User: My target is a YopX protein domain-containing protein from Bacteroidota: MKNRYFKKFWNETTGDEVTDSWGNSTYYYETDKNLNVLKQVQIFENKKILKYDEHNFEDQYGFLTDQPLEIEDFDDSEISVIDFYEIWK

My starting binder is this nanobody: EVQLVESGGGLVQPGGSLRLSCAASGFTISTAYMGWFRQAPGQEREFVAWINVKYGTAYYSDSAKGRFTISRDNAKNTVYLQMNSLKPEDTGVYFCAKLSGFGIGPHGVASWGQGTQVTVSS

Here is the predicted structure of the unmutated complex.
Amino acid sequence: MKNRYFKKFWNETTGDEVTDSWGNSTYYYETDKNLNVLKQVQIFENKKILKYDEHNFEDQYGFLTDQPLEIEDFDDSEISVIDFYEIWK
Amino acid sequence: EVQLVESGGGLVQPGGSLRLSCAASGFTISTAYMGWFRQAPGQEREFVAWINVKYGTAYYSDSAKGRFTISRDNAKNTVYLQMNSLKPEDTGVYFCAKLSGFGIGPHGVASWGQGTQVTVSS
């Protein structure tokens, strides 16, 4: 049973007073085979990084999504485990 | 079907207080992430506060800190925003939101309420 890994650029700011100044962002995900999110990274244009997993699942800026990814939104966004863990580390 | 219904808005003088309520149906809030946003005329919706309902942990925008309190009542399936020391700058439509985890800004909202008007004017 293999986890899956995704990268998706979000061409929107957050709408939050602080993180709006951080710019657009790119999401990186580790999911199980059913697309439930196990690890989540958000990297902003200003290089700020938000990282979440089951042990560190929220802070003042966000939280680990409880919604599985929609395959229609991510079907061409899959990346390798190596690419993901270059970001996660 | 998820529905969020806000109430408690109105006209208040500067320095006054209001308590907004958001009654949820179609889901149980007890393990959800819920938030409040506001929109002034001609502006985008902006984040005000959010709460992890399961643990009661709350987070606030810089403009809300120290004046506003987000809370919940699981028995009534309801989230609240207590607003104290209101200023004219707080005027706008206040929206309850169920958050999805794709950020805490408006684009991370899974479901919106219809909004309640808050007007702070002398």

What does the site look like?

Reply: It combines target strands bearing W10 and Y27 with two acidic loops, one carrying E12 and D16, the other E58, Y61 and F63. All structures and outcomes here are computed predictions, not measurements. Numbering is sequential along each chain, not an antibody scheme.

User: In the binder's CDR3, G101 and F102 make backbone hydrogen bonds to target Q40 and Y27 respectively, and F102 touches target Y29, T65 and L69. Is G101H+F102H affinity-enhancing, affinity-reducing or neutral?

Reply: Affinity-enhancing, by prediction, so it becomes the parent sequence. H101 contacts target Y27 and T65 and hydrogen-bonds to Y29, while H102 contacts target W10 and hydrogen-bonds to Y27. Polar rings plausibly suit this aromatic patch, though neither substitution can be credited alone.

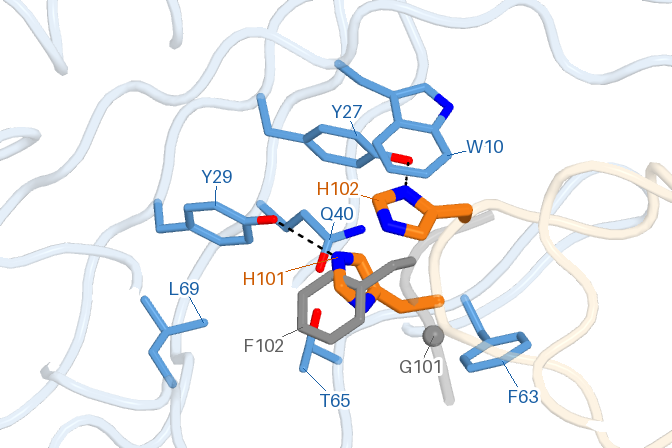
G101H+F102H near target W10, Y27 and Y29, with old side chains gray, new ones orange and target residues blue. Throughout, dashed lines are the polar contacts of just the one model drawn; some don't hold up in repeat predictions, and the text doesn't count them.

User: Binder H101 holds target Y27, Y29 and T65, and H107 lies along target E12 to G15, hydrogen-bonding to the backbone. True or false: H101G+H107E would cost binding.

Reply: True, predicted binding drops. G101 regains its bond to target Q40, but E107 gives up the loop bonds and touches target W10 near E12, where like charges probably repel.

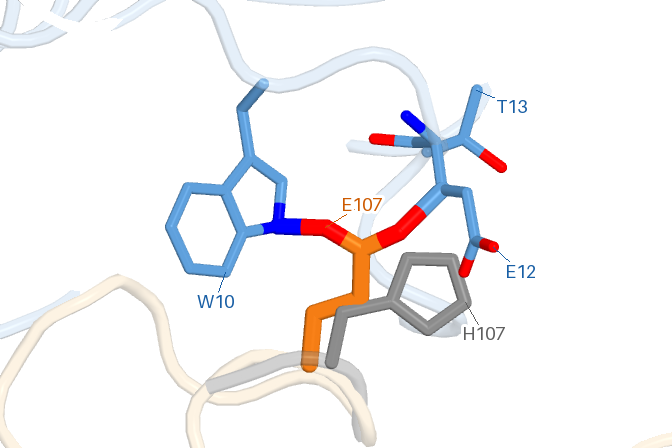
H107E near target W10, E12 and T13, with the old binder overlaid on the new pose.

User: Y33 in CDR1 hydrogen-bonds to target E58 and rests against F63. Evaluate the effect of Y33L.

Reply: Predicted affinity decreases sharply, and no reliable binding arrangement emerges. Leucine probably cannot replace an aromatic ring against target F63.

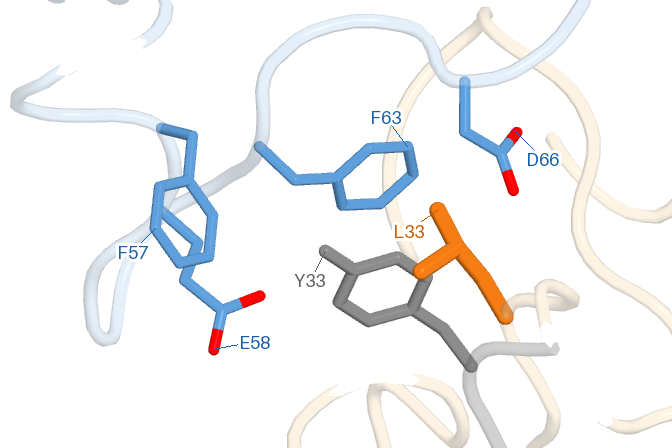
Y33L near target E58, F63 and D66.

User: In CDR3, L99 contacts target F63, and G105 grazes target T14 and D16. Can I order L99G+G105E without losing binding?

Reply: No, binding is expected to fall steeply. The complex is too uncertain to read, but lost hydrophobic contact or an acid near target D16 could be responsible.

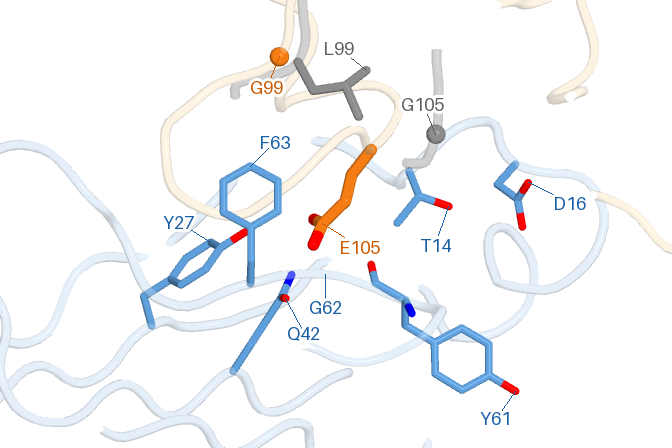
L99G+G105E overlaid on the earlier pose, near target T14, D16 and F63.

User: Framework Y59 hydrogen-bonds to target E58 and lies along E58 to Q60, while CDR3's P106 touches target G15 and D16. Does Y59H+P106L send binding up, down or flat?

Reply: Far down, in the prediction. The binder has no dependable placement, and the two substitutions cannot be separated.

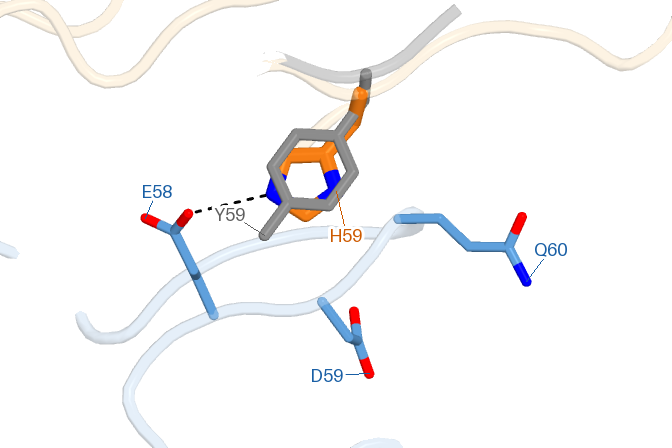
Y59H near target E58, D59 and Q60.

User: Y59N changes only that tyrosine beside target E58 to Q60. Is it tighter or looser than the parent sequence?

Reply: Much looser, as modelled, with no convincing complex. Asparagine can hydrogen-bond, but presumably lacks the reach and broad face to cover this loop.

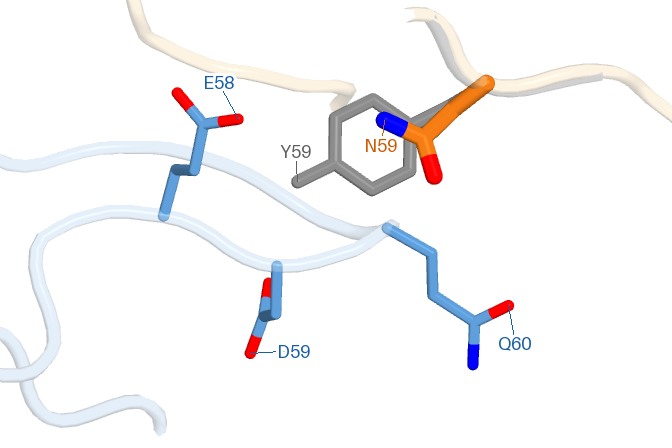
Y59N overlaid on the earlier pose, near target E58, D59 and Q60.

User: Binder G105 only brushes target T14 and D16. How would you classify G105R?

Reply: Affinity-reducing, by prediction. Arginine makes only glancing contacts, the binder shifts, and its H101 and H102 lose hydrogen bonds to target Y29 and Y27. CDR3 may need glycine's compactness or flexibility here, which would also fit the round containing G105E.

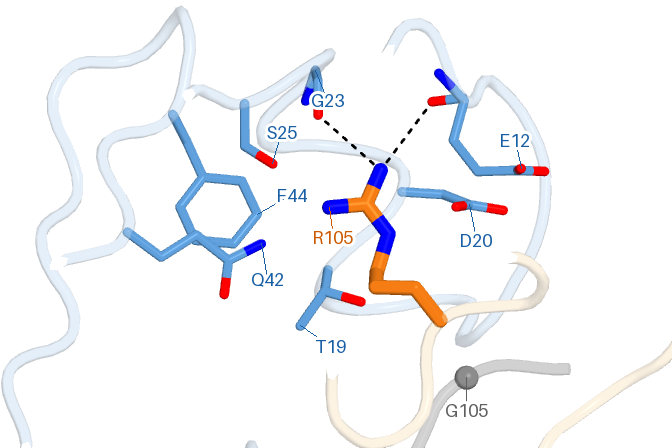
G105R near target E12, T19, S25 and Q42.

User: I104 in CDR3 lightly touches target D16, Q60 and Y61. True or false: I104H would cost binding.

Reply: False; predicted binding is about the same, and the parent sequence stays. H104 hydrogen-bonds to target D16 and contacts V18 and Y61. That gain may be offset as binder H101 loses its bond to target Y29, and H102 its packing against target Y27.

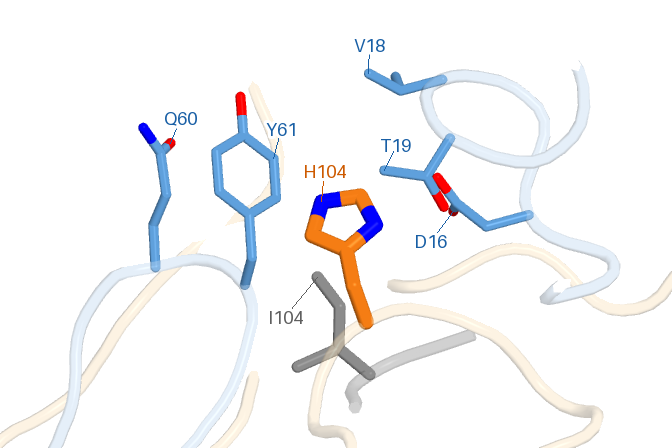
I104H near target D16, V18 and Y61.

User: Binder Y59 covers target E58 to Q60, while CDR3's S100 skims target F63. Evaluate Y59H+S100L.

Reply: Computed affinity decreases greatly, leaving no trustworthy structure. Every round replacing Y59 fares badly, which suggests the tyrosine matters, although S100L may contribute.

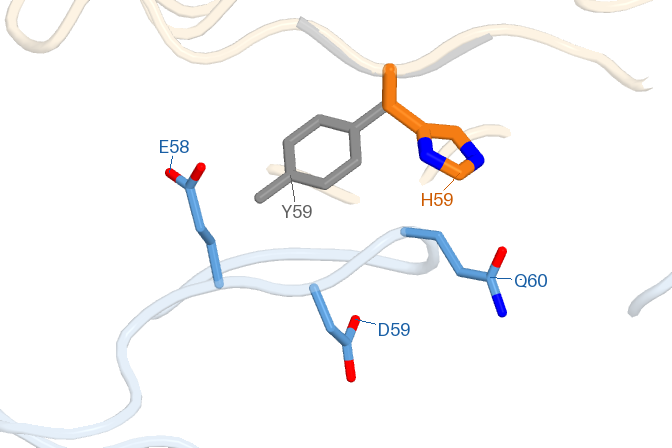
Y59H overlaid on the earlier pose, near target E58, D59 and Q60.

User: Back at binder Y33, against target E58 and F63, can I safely order Y33R?

Reply: No, binding is predicted to drop. R33 keeps contact with target F63 and forms salt bridges with E58 and D66, so the contacts do not explain the loss. As with leucine, the missing ring may matter.

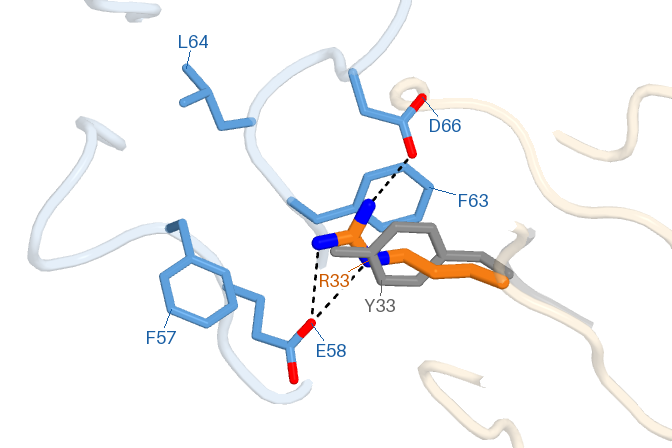
Y33R near target E58, F63 and D66.

User: Binder I104 grazes target D16, Q60 and Y61, and P106 rests on target G15 and D16. Up, down or flat for I104R+P106V?

Reply: Up, in the prediction, and both join the parent sequence. R104 forms a salt bridge with target D16 and lies against V18 and Y61, while V106 makes backbone hydrogen bonds with target T14 and G15. Positive charge suits this acidic loop, and replacing proline frees a backbone NH, so either could help. The gain comes despite binder Y33 and H101 losing their bonds to target E58 and Y29.

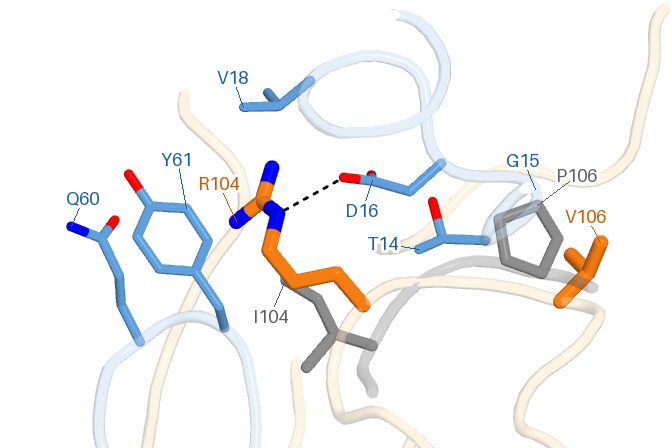
I104R+P106V near target T14, G15, D16 and Y61.

User: Binder Y33 now touches target F63 and D66, and N52 in CDR2 hydrogen-bonds to target E58. Is Y33S+N52P tighter or looser than the parent sequence?

Reply: Far looser, as modelled. S33 touches target F63 and bonds to D66, while P52 touches target E58 without a hydrogen bond. Binder W50 also loses contact with that glutamate. Losing the ring and loosening this hold may both hurt.

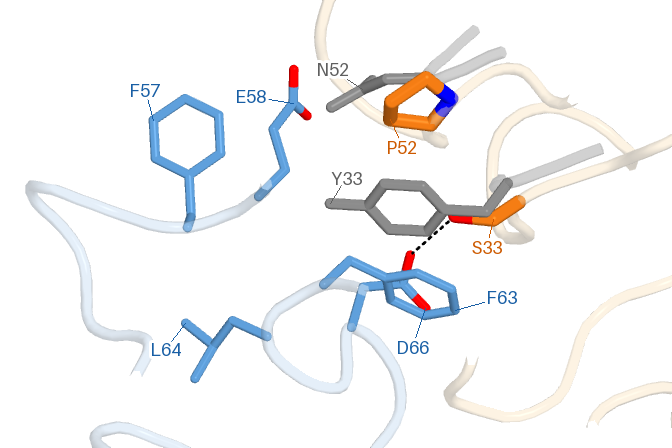
Y33S+N52P near target E58, F63 and D66.

User: Y33L+N52T replaces the same pair, which contacts target E58, F63 and D66. Classify it.

Reply: Strongly affinity-reducing, by prediction, with no credible docking. Y33L is already damaging alone in an earlier parent sequence, so this says little about threonine.

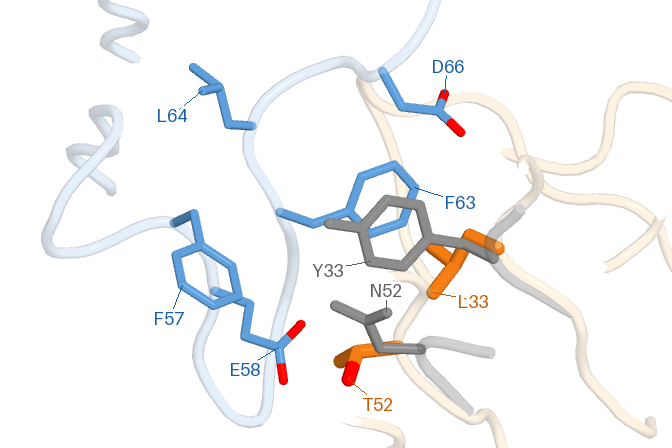
Y33L+N52T overlaid on the earlier pose, near target E58, F63 and D66.

User: Binder V106 bonds through its backbone to target T14 and G15 and presses against G15. True or false: V106A would cost binding.

Reply: False; it gains predicted binding and is carried forward. Alanine keeps both backbone bonds, while binder R104 gains contact with target Q60, and H107 with target T13. A smaller side chain probably lets the loops settle together.

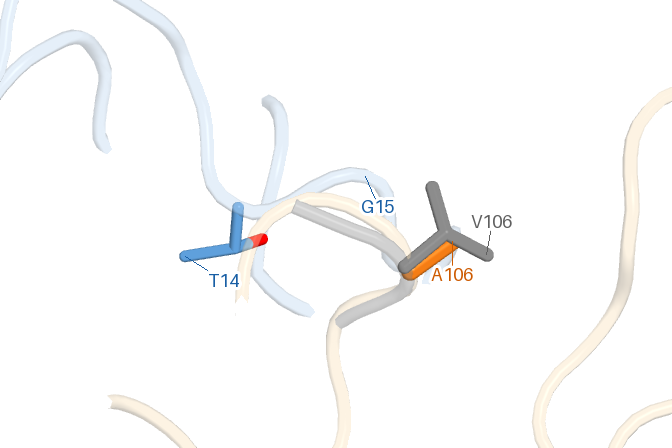
V106A near target T14 and G15.

User: W50 in CDR2 contacts target E58, G62 and F63 and bonds to the Q60 backbone. Binder A106 pairs with target T14 and G15. Evaluate W50N+A106Y.

Reply: Expected affinity decreases drastically, and the binder cannot be placed with confidence. Removing a broad ring and crowding the paired loops are both plausible causes.

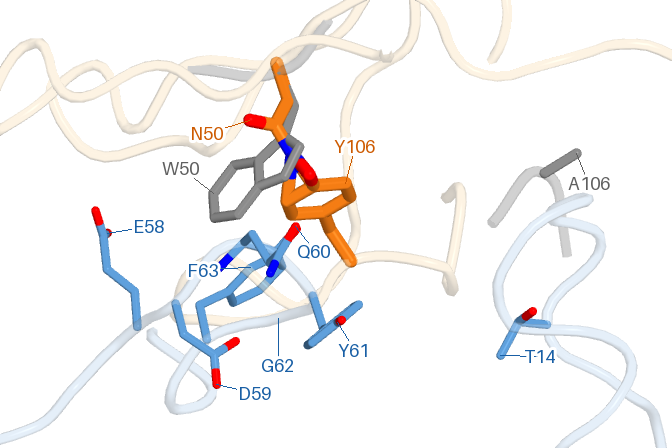
W50N+A106Y overlaid on the earlier pose, near target T14, E58 and F63.

User: In CDR3, H102 contacts target W10, T14 and Y61, and G108 just reaches target W10 and T14. Can I order H102I+G108Q without worry?

Reply: No, predicted binding drops heavily. I102 contacts target Y27 instead, and Q108 touches target T14 and bonds to Y27, while binder H101 loses its backbone bond to that tyrosine. The new contacts apparently fail to replace the old, though either substitution could be responsible.

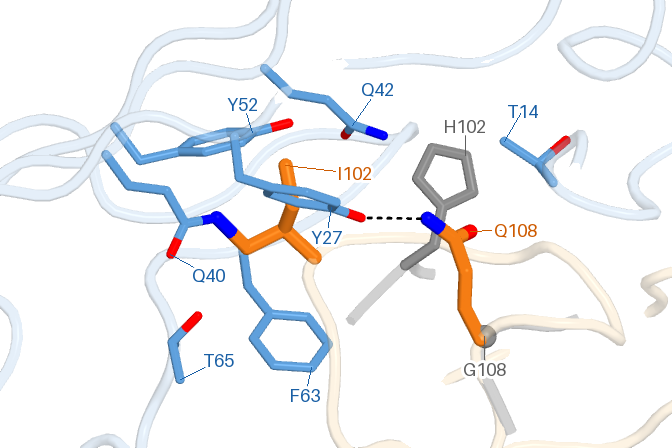
H102I+G108Q near target T14 and Y27.

User: Which design comes out best?

Reply: The one carrying G101H+F102H+I104R+P106A: EVQLVESGGGLVQPGGSLRLSCAASGFTISTAYMGWFRQAPGQEREFVAWINVKYGTAYYSDSAKGRFTISRDNAKNTVYLQMNSLKPEDTGVYFCAKLSHHGRGAHGVASWGQGTQVTVSS

It is predicted to bind far better than the starting nanobody, with moderate confidence in its interface.

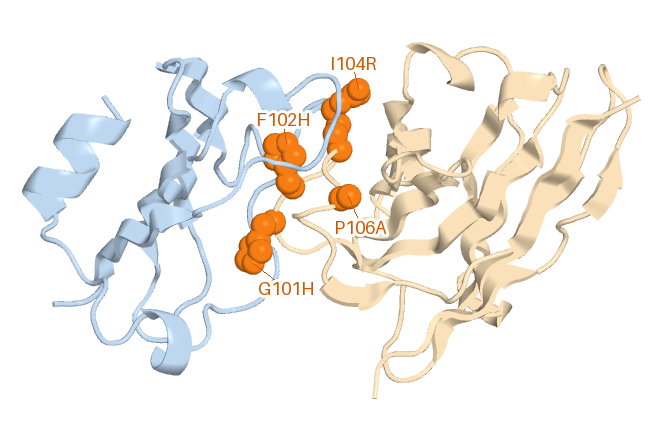
The final complex, with the target pale blue, the binder pale orange and side chains that differ from the start as orange spheres.

User: What does this target want from a binder?

Reply: The predictions favor aromatic binder residues along the target's F57 to F63 stretch, most clearly Y33 and Y59. Binder W50, N52 and L99 also sit there and look worth keeping, though they change only in paired substitutions.

In CDR3, they favor histidines at 101 and 102 near target Y27 and W10, and arginine at 104 facing target D16, each gain arising within a pair. They also favor glycine at 105, a small residue with a free backbone NH at 106, and H107 bonding to the backbone of target T13 to G15.

They argue against replacing the binder's Y33 or Y59, adding bulk at 105 or 106, and probably placing acids near target E12 and D16. Positive charge alone is not enough on this acidic surface, since arginine at binder position 33 or 105 lowers predicted binding.